Engineer: A tyrosine sits in a loop of the target, a stress-response A/B barrel domain-containing protein, with charged helices alongside. I'd like to understand how an antibody Fv can fit that site.

The target sequence is MIKHIVMWRLNDSAYGRSKSENAVKLKNKLLAMKGKVNGLINIEVGFDFSNEKDSCDVVLYSEFEGKQALKEYQLHPDHEEIKRWLSEVRYERRVVDYEI

The starting heavy and light chains are VH: EVQLQQSGAELARPGASVKLSCKASGYYFKDWLLQWVKQRPGQGLEWIGAIDPEFGETRYIQNFKGKATLTADKSSSTAYMQLSSLASEDSAVYYCARFGNQGPKNRKYYWGQGTSVTVSS VL: DIVMTQSPASLSMAIGEKVTIRCITSTDVKGLINWYQQKPGEPPKLLISEKNIRQPGVPSRFSSSGYGTDFVFTIENMLSEDVADYYCLQIGTTPLTFGGGTKLEIK

Analyst: Every structure and outcome here is a computational prediction, and none is an assay result. Numbering runs sequentially along each chain, and I mark antibody residues as heavy or light.

Your tyrosine is Tyr15, in the target loop running from Asp12 to Ser18. In the starting model, heavy Asp31, Trp32 and Gln102 rest against it, while heavy Leu33 and Asn101 hydrogen-bond with its backbone. Around it, the target's Arg17, Lys25, Lys29 and Arg84 meet acidic heavy-chain residues, and its Glu21 and Glu81 meet basic ones.

Engineer: What happens with heavy D52Q+G103S, in CDR-H2 and CDR-H3?

Analyst: The variant underperforms the starting design in silico by a wide margin. Heavy Asp52 forms salt bridges with the target's Arg17 and Lys25, while heavy Gly103 only grazes target Glu88. The variant cannot be placed reliably on the target, so its contacts are unknown. Losing the negative charge is a plausible cause, but the two mutations arrive together and cannot be judged separately. The starting design stays.

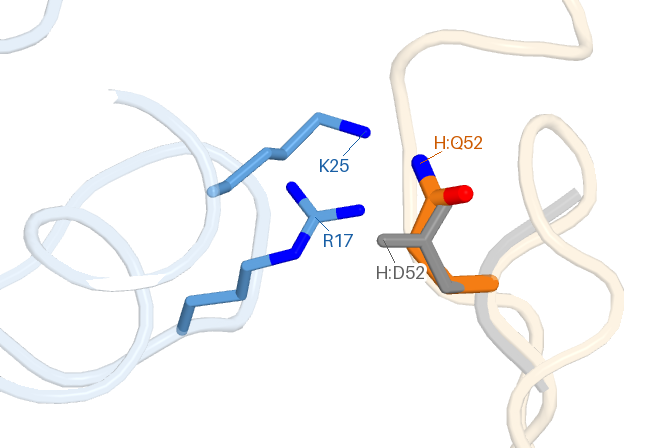
Heavy D52Q is shown near target Arg17 and Lys25, with the variant laid onto the earlier design's pose, the old side chain gray, the new one orange and target residues blue. Each close-up shows one of several predicted models, with close polar atoms joined by dashes; a bond that most other predictions lack is treated as absent in the text.

Engineer: How does heavy Y109D, in CDR-H3, fare?

Analyst: The modelled interface improves greatly, and this becomes the best design so far. Neither the tyrosine nor the aspartate keeps steady contact with the target, so direct contacts don't explain the gain. Elsewhere, heavy Asn101 now lies against target Ala14 and hydrogen-bonds to the Tyr15 backbone and to Glu88. Heavy Phe55 loses its packing on target Asn28 and Lys29, and heavy Gln102 leaves Tyr15. I infer an indirect effect, perhaps on how CDR-H3 sits.

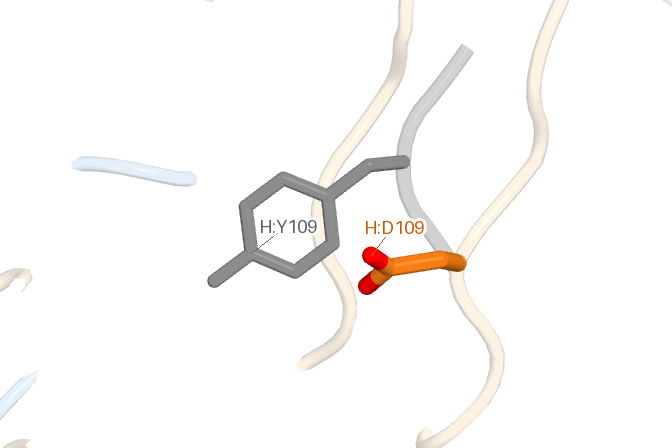
Heavy Y109D is shown with no target residue near enough to be drawn.

Engineer: With that carried forward, what about heavy D52N in CDR-H2?

Analyst: It underperforms the best design so far badly in silico and is dropped. Asparagine is almost the same size as aspartate but has no charge. The salt bridges to the target's Arg17 and Lys25 vanish, leaving only a faint touch on Arg17. Because the shape hardly changes, this suggests that the basic pair needs a negative partner.

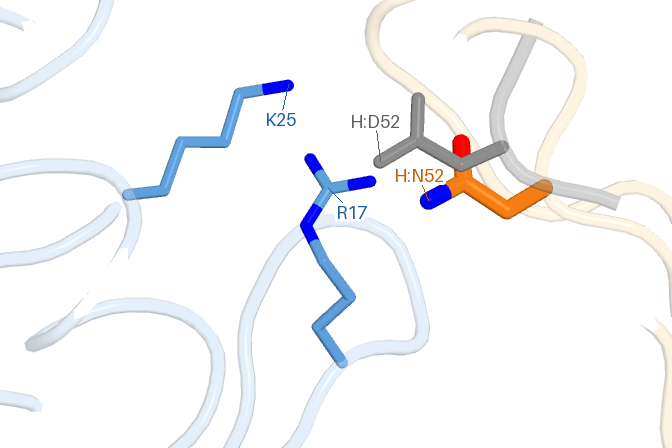
Heavy D52N is shown with target Arg17 and Lys25.

Engineer: And heavy D52E at the same position?

Analyst: The modelled interface deteriorates, though less severely, so aspartate stays. Glutamate preserves the salt bridges with target Arg17 and Lys25, but nearby heavy Glu54 loses its own to target Lys29. The extra methylene may disturb the arrangement of the neighboring charges. This position appears to need both the charge and the shorter reach.

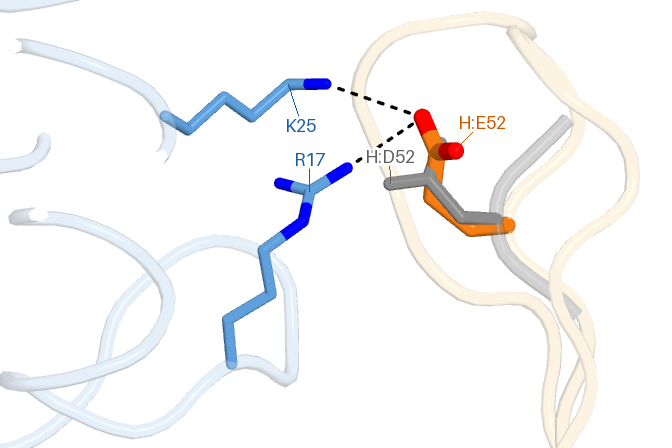
Heavy D52E is shown beside target Arg17 and Lys25.

Engineer: What does heavy Q102S do in CDR-H3?

Analyst: This variant outperforms the best design so far in silico and replaces it. The glutamine leans on target Asn11 and hydrogen-bonds to the backbone of Asp12. Serine gives up that packing, keeps the bond to Asp12 and adds hydrogen bonds with target Ser13, through both its side chain and its backbone. A short polar side chain probably lets the two loops draw close enough for their backbones to pair.

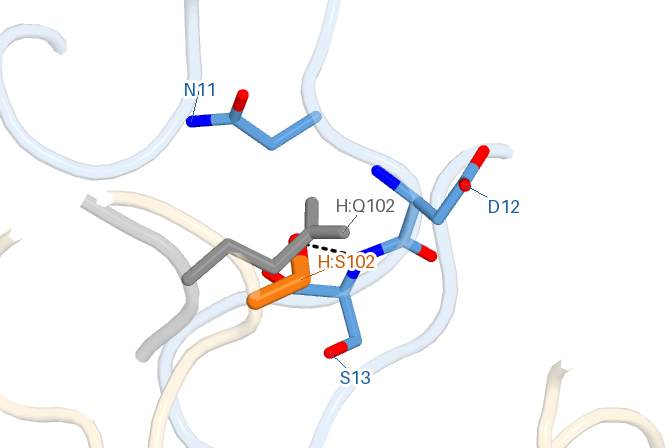
Heavy Q102S is shown with target Asn11, Asp12 and Ser13.

Engineer: On the design carrying heavy Y109D+Q102S, how does heavy G100D in the same loop turn out?

Analyst: The modelled interface deteriorates sharply, and the glycine is kept. Heavy Gly100 just brushes target Ser13, and the aspartate finds no lasting partner. Its neighbors suffer: heavy Asn101 loses its hydrogen bonds to the target's Tyr15 backbone and Glu88, and heavy Ser102 loses its backbone pairing with Ser13. Heavy Lys30 makes new contacts on the target helices, including a close approach to the like-charged Lys29. Glycine may allow a bend or a tight fit that aspartate cannot manage.

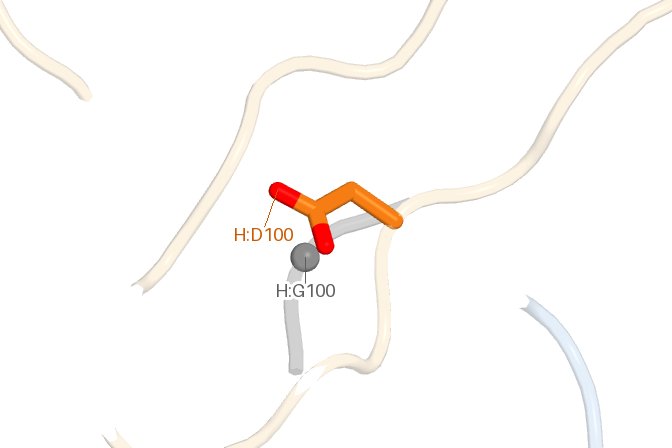
Heavy G100D is shown without target residues, as none lies close enough.

Engineer: What about heavy F99W, also in CDR-H3?

Analyst: It performs about the same in silico, so phenylalanine remains. Either ring makes only marginal contact with target Gly16. The variant adds packing of heavy Asp31 on target Trp85 and of heavy Asn106 on target Glu88, with no net benefit. The larger ring seems to be tolerated without finding anything useful to grip.

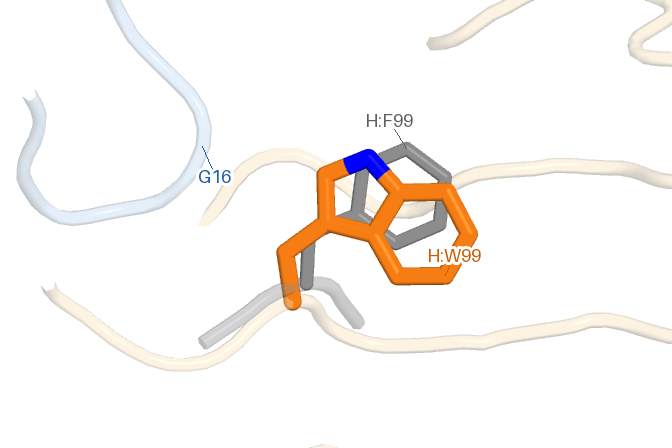
Heavy F99W is shown with target Gly16.

Engineer: How does heavy S102V compare?

Analyst: It underperforms the best design so far in silico and is not kept. Valine has no hydroxyl, and serine's hydrogen bonds with target Asp12 and Ser13 give way to a slight touch on Ser13. The salt bridge to target Asp12 also passes from light Lys51 to light Lys30. A branched, nonpolar side chain seems poorly suited to this polar stretch of the target.

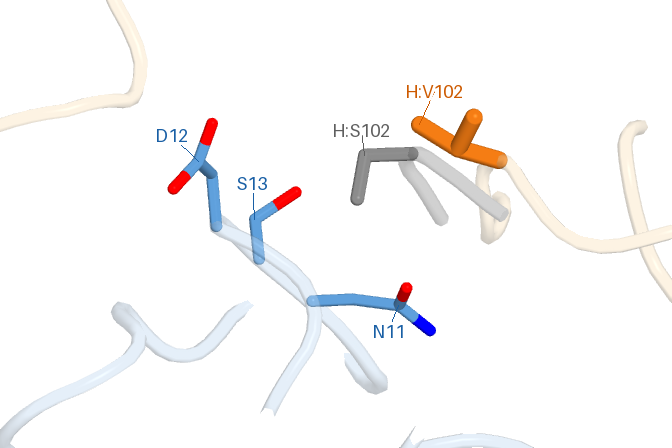
Heavy S102V is shown with target Asn11, Asp12 and Ser13.

Engineer: What comes of heavy N101L, next door in CDR-H3?

Analyst: The modelled interface deteriorates markedly, so asparagine stays. Heavy Asn101 rests on target Ala14 and hydrogen-bonds to the Tyr15 backbone and Glu88. Leucine is of similar size but cannot make those side-chain bonds, and it settles against target Ser13, Gly16 and Arg17 instead. Heavy Ser102 also loses its backbone pairing with Ser13. I infer that packing cannot replace a polar link between the target's loop and helix.

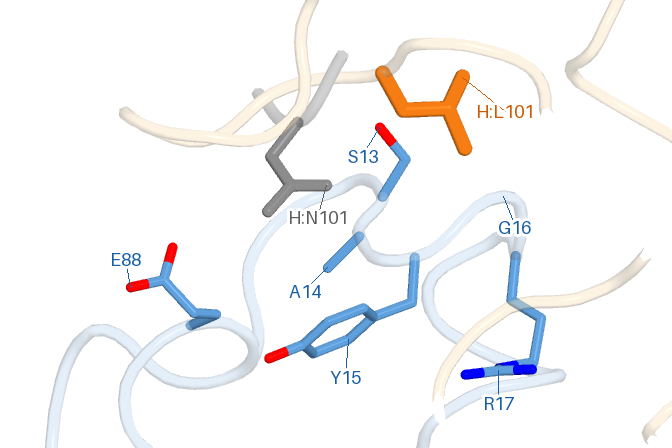
Heavy N101L is shown with target Ser13, Ala14, Tyr15, Gly16, Arg17 and Glu88.

Engineer: Over in CDR-H1, what is the result of heavy D31S?

Analyst: In silico it underperforms by a large margin, and it is set aside. Serine keeps aspartate's packing on target Tyr15 and its backbone hydrogen bond to Arg17. It loses the salt bridge with target Arg84, and heavy Tyr28 also comes off that arginine. Removing the charge ends a close approach to the like-charged target Glu81, but the attraction to Arg84 appears to matter much more.

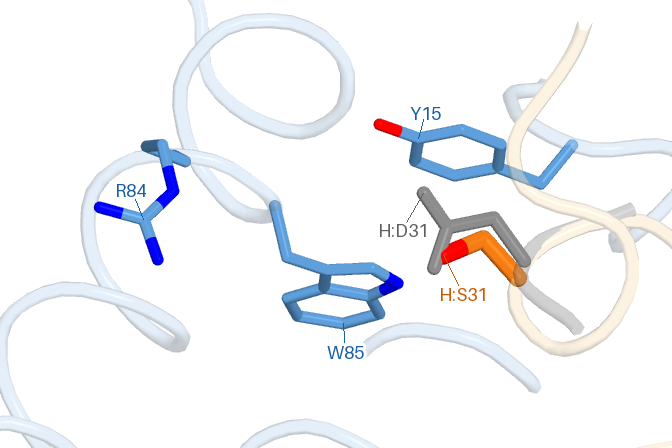
Heavy D31S is shown with target Tyr15, Arg84 and Trp85.

Engineer: Back in CDR-H3, what about heavy S102G?

Analyst: The modelled interface deteriorates steeply, and serine is retained. Of the hydrogen bonds with target Asp12 and Ser13, glycine preserves only a backbone bond to Ser13. Heavy Asn101 also loses its bond to target Glu88. Smallness alone therefore seems insufficient. Serine's hydroxyl probably anchors the loop, and glycine's added flexibility may explain why it fares worse than valine.

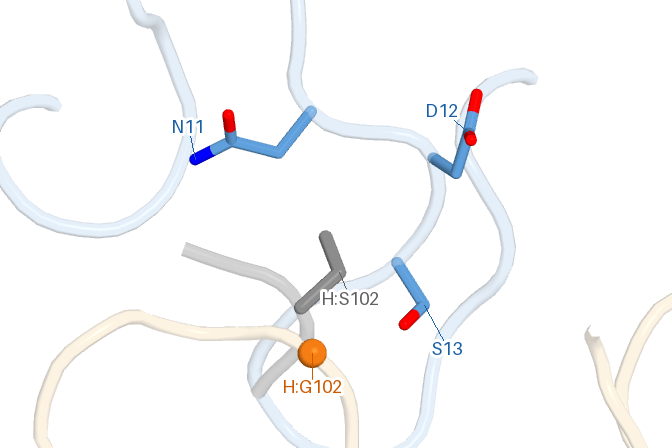
Heavy S102G is shown with target Asn11, Asp12 and Ser13.

Engineer: How does heavy F99Q do?

Analyst: The modelled interface is essentially unchanged, and the mutation is not carried forward. Glutamine sits more fully against target Gly16 than phenylalanine does, without a clear gain. Since a larger aromatic and a polar side chain both give similar results, this position appears permissive.

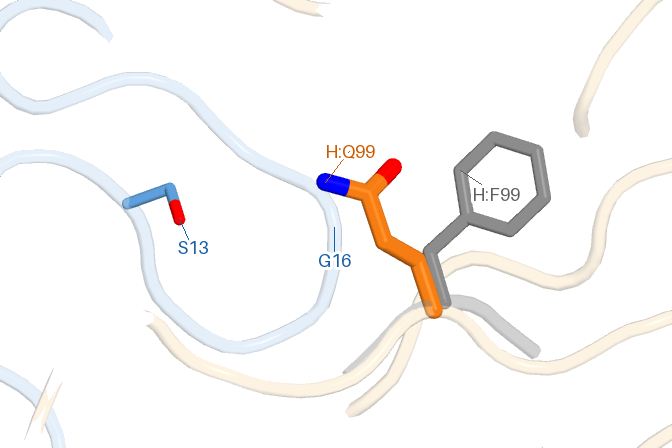
Heavy F99Q is shown with target Ser13 and Gly16.

Engineer: And heavy S102I?

Analyst: It underperforms in silico, leaving the best design so far in place. Isoleucine loses the hydrogen bonds with target Asp12 and Ser13 and only skims Asn11. As with valine, light Lys30 replaces light Lys51 as the partner of target Asp12. Serine has now done better than glutamine, valine, glycine and isoleucine, which fits a need for a short side chain that can hydrogen-bond.

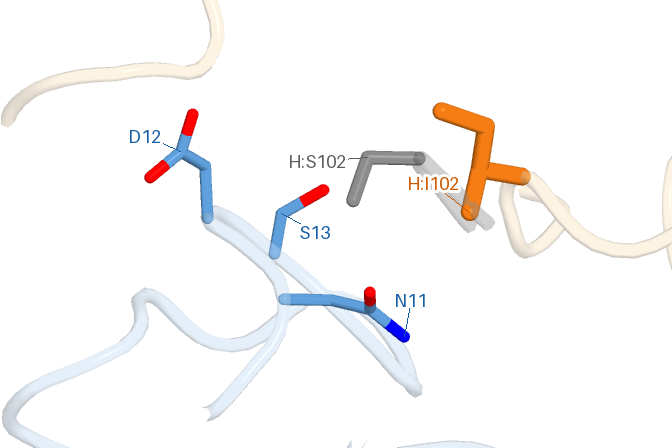
Heavy S102I is shown with target Asn11, Asp12 and Ser13.

Engineer: What happens with heavy N101S+G103N, on either side of that serine?

Analyst: The modelled interface improves, making this the best design so far. Heavy Ser101 keeps asparagine's contact with target Ala14 and its hydrogen bonds to the Tyr15 backbone and Glu88, and it also packs against Glu88. Where heavy Gly103 only grazed target Asn11 and Ser13, asparagine lies against Glu88 and hydrogen-bonds to it. Heavy Ser102 gains contacts with target Asn11 and Ser13, and heavy Asn106 comes to rest on Glu88. Surrounding that carboxylate with polar groups plausibly helps, though neither mutation can be credited alone.

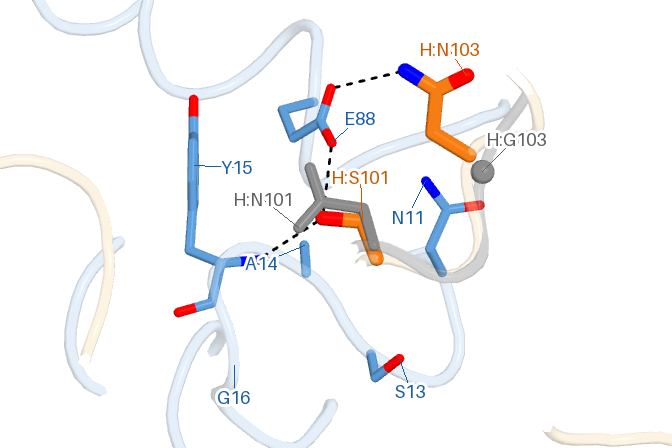
Heavy N101S+G103N is shown with target Asn11, Ser13, Ala14, Tyr15, Gly16 and Glu88.

Engineer: With both carried forward, what does heavy Y28W in CDR-H1 do?

Analyst: It performs on a par with the best design so far in silico, so tyrosine stays. Both rings pack against target Arg84. Aromatic faces often suit arginine, and the larger one seems to add nothing here.

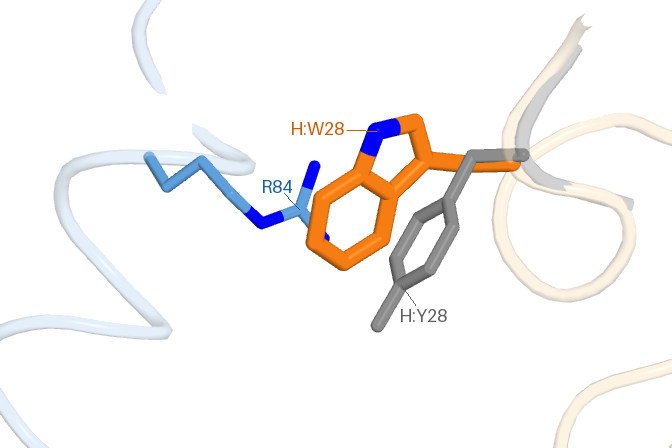
Heavy Y28W is shown with target Arg84.

Engineer: Which design is best overall?

Analyst: It is the one carrying heavy N101S+Q102S+G103N+Y109D. It far outperforms the starting design in silico, and its interface is predicted with confidence.

Its sequences are VH: EVQLQQSGAELARPGASVKLSCKASGYYFKDWLLQWVKQRPGQGLEWIGAIDPEFGETRYIQNFKGKATLTADKSSSTAYMQLSSLASEDSAVYYCARFGSSNPKNRKDYWGQGTSVTVSS VL: DIVMTQSPASLSMAIGEKVTIRCITSTDVKGLINWYQQKPGEPPKLLISEKNIRQPGVPSRFSSSGYGTDFVFTIENMLSEDVADYYCLQIGTTPLTFGGGTKLEIK

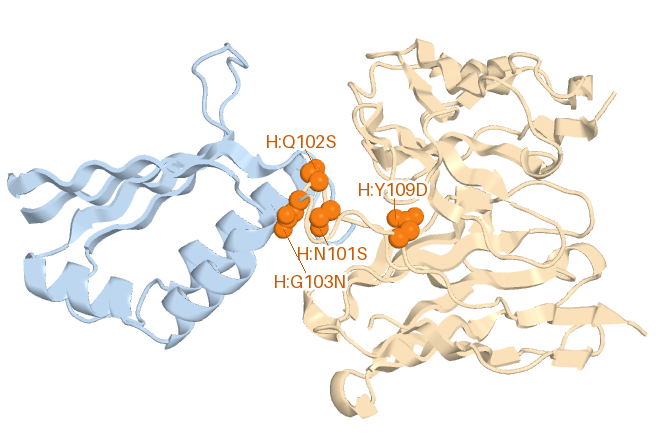
The whole final complex is shown with the target pale blue, the binder pale orange and the side chains that differ from the start as orange spheres.

Engineer: So what does this target want from a binder?

Analyst: The predictions favor acidic side chains facing its basic residues: aspartate at heavy 52 for Arg17 and Lys25, and aspartate at heavy 31 for Arg84. Heavy Glu54 adds salt bridges to Lys25 and Lys29, while heavy Trp32 and Leu33 hold the Tyr15 loop, though none of these three is varied.

In CDR-H3, they favor compact polar residues that hydrogen-bond with the target loop and Glu88: serine at heavy 102, and serine with asparagine at heavy 101 and 103 as a pair. Glycine at heavy 100 and aspartate at heavy 109 are also favored, probably for indirect reasons. The light chain contributes at target Asp12, Ser13 and Glu21. Heavy 99 tolerates quite different side chains, and heavy 28 accepts either tyrosine or tryptophan.

They argue against neutralizing heavy 31 or 52, lengthening heavy 52, putting aspartate at heavy 100, stripping heavy 102 to glycine, or trading the hydrogen bonds at heavy 101 and 102 for hydrophobic bulk.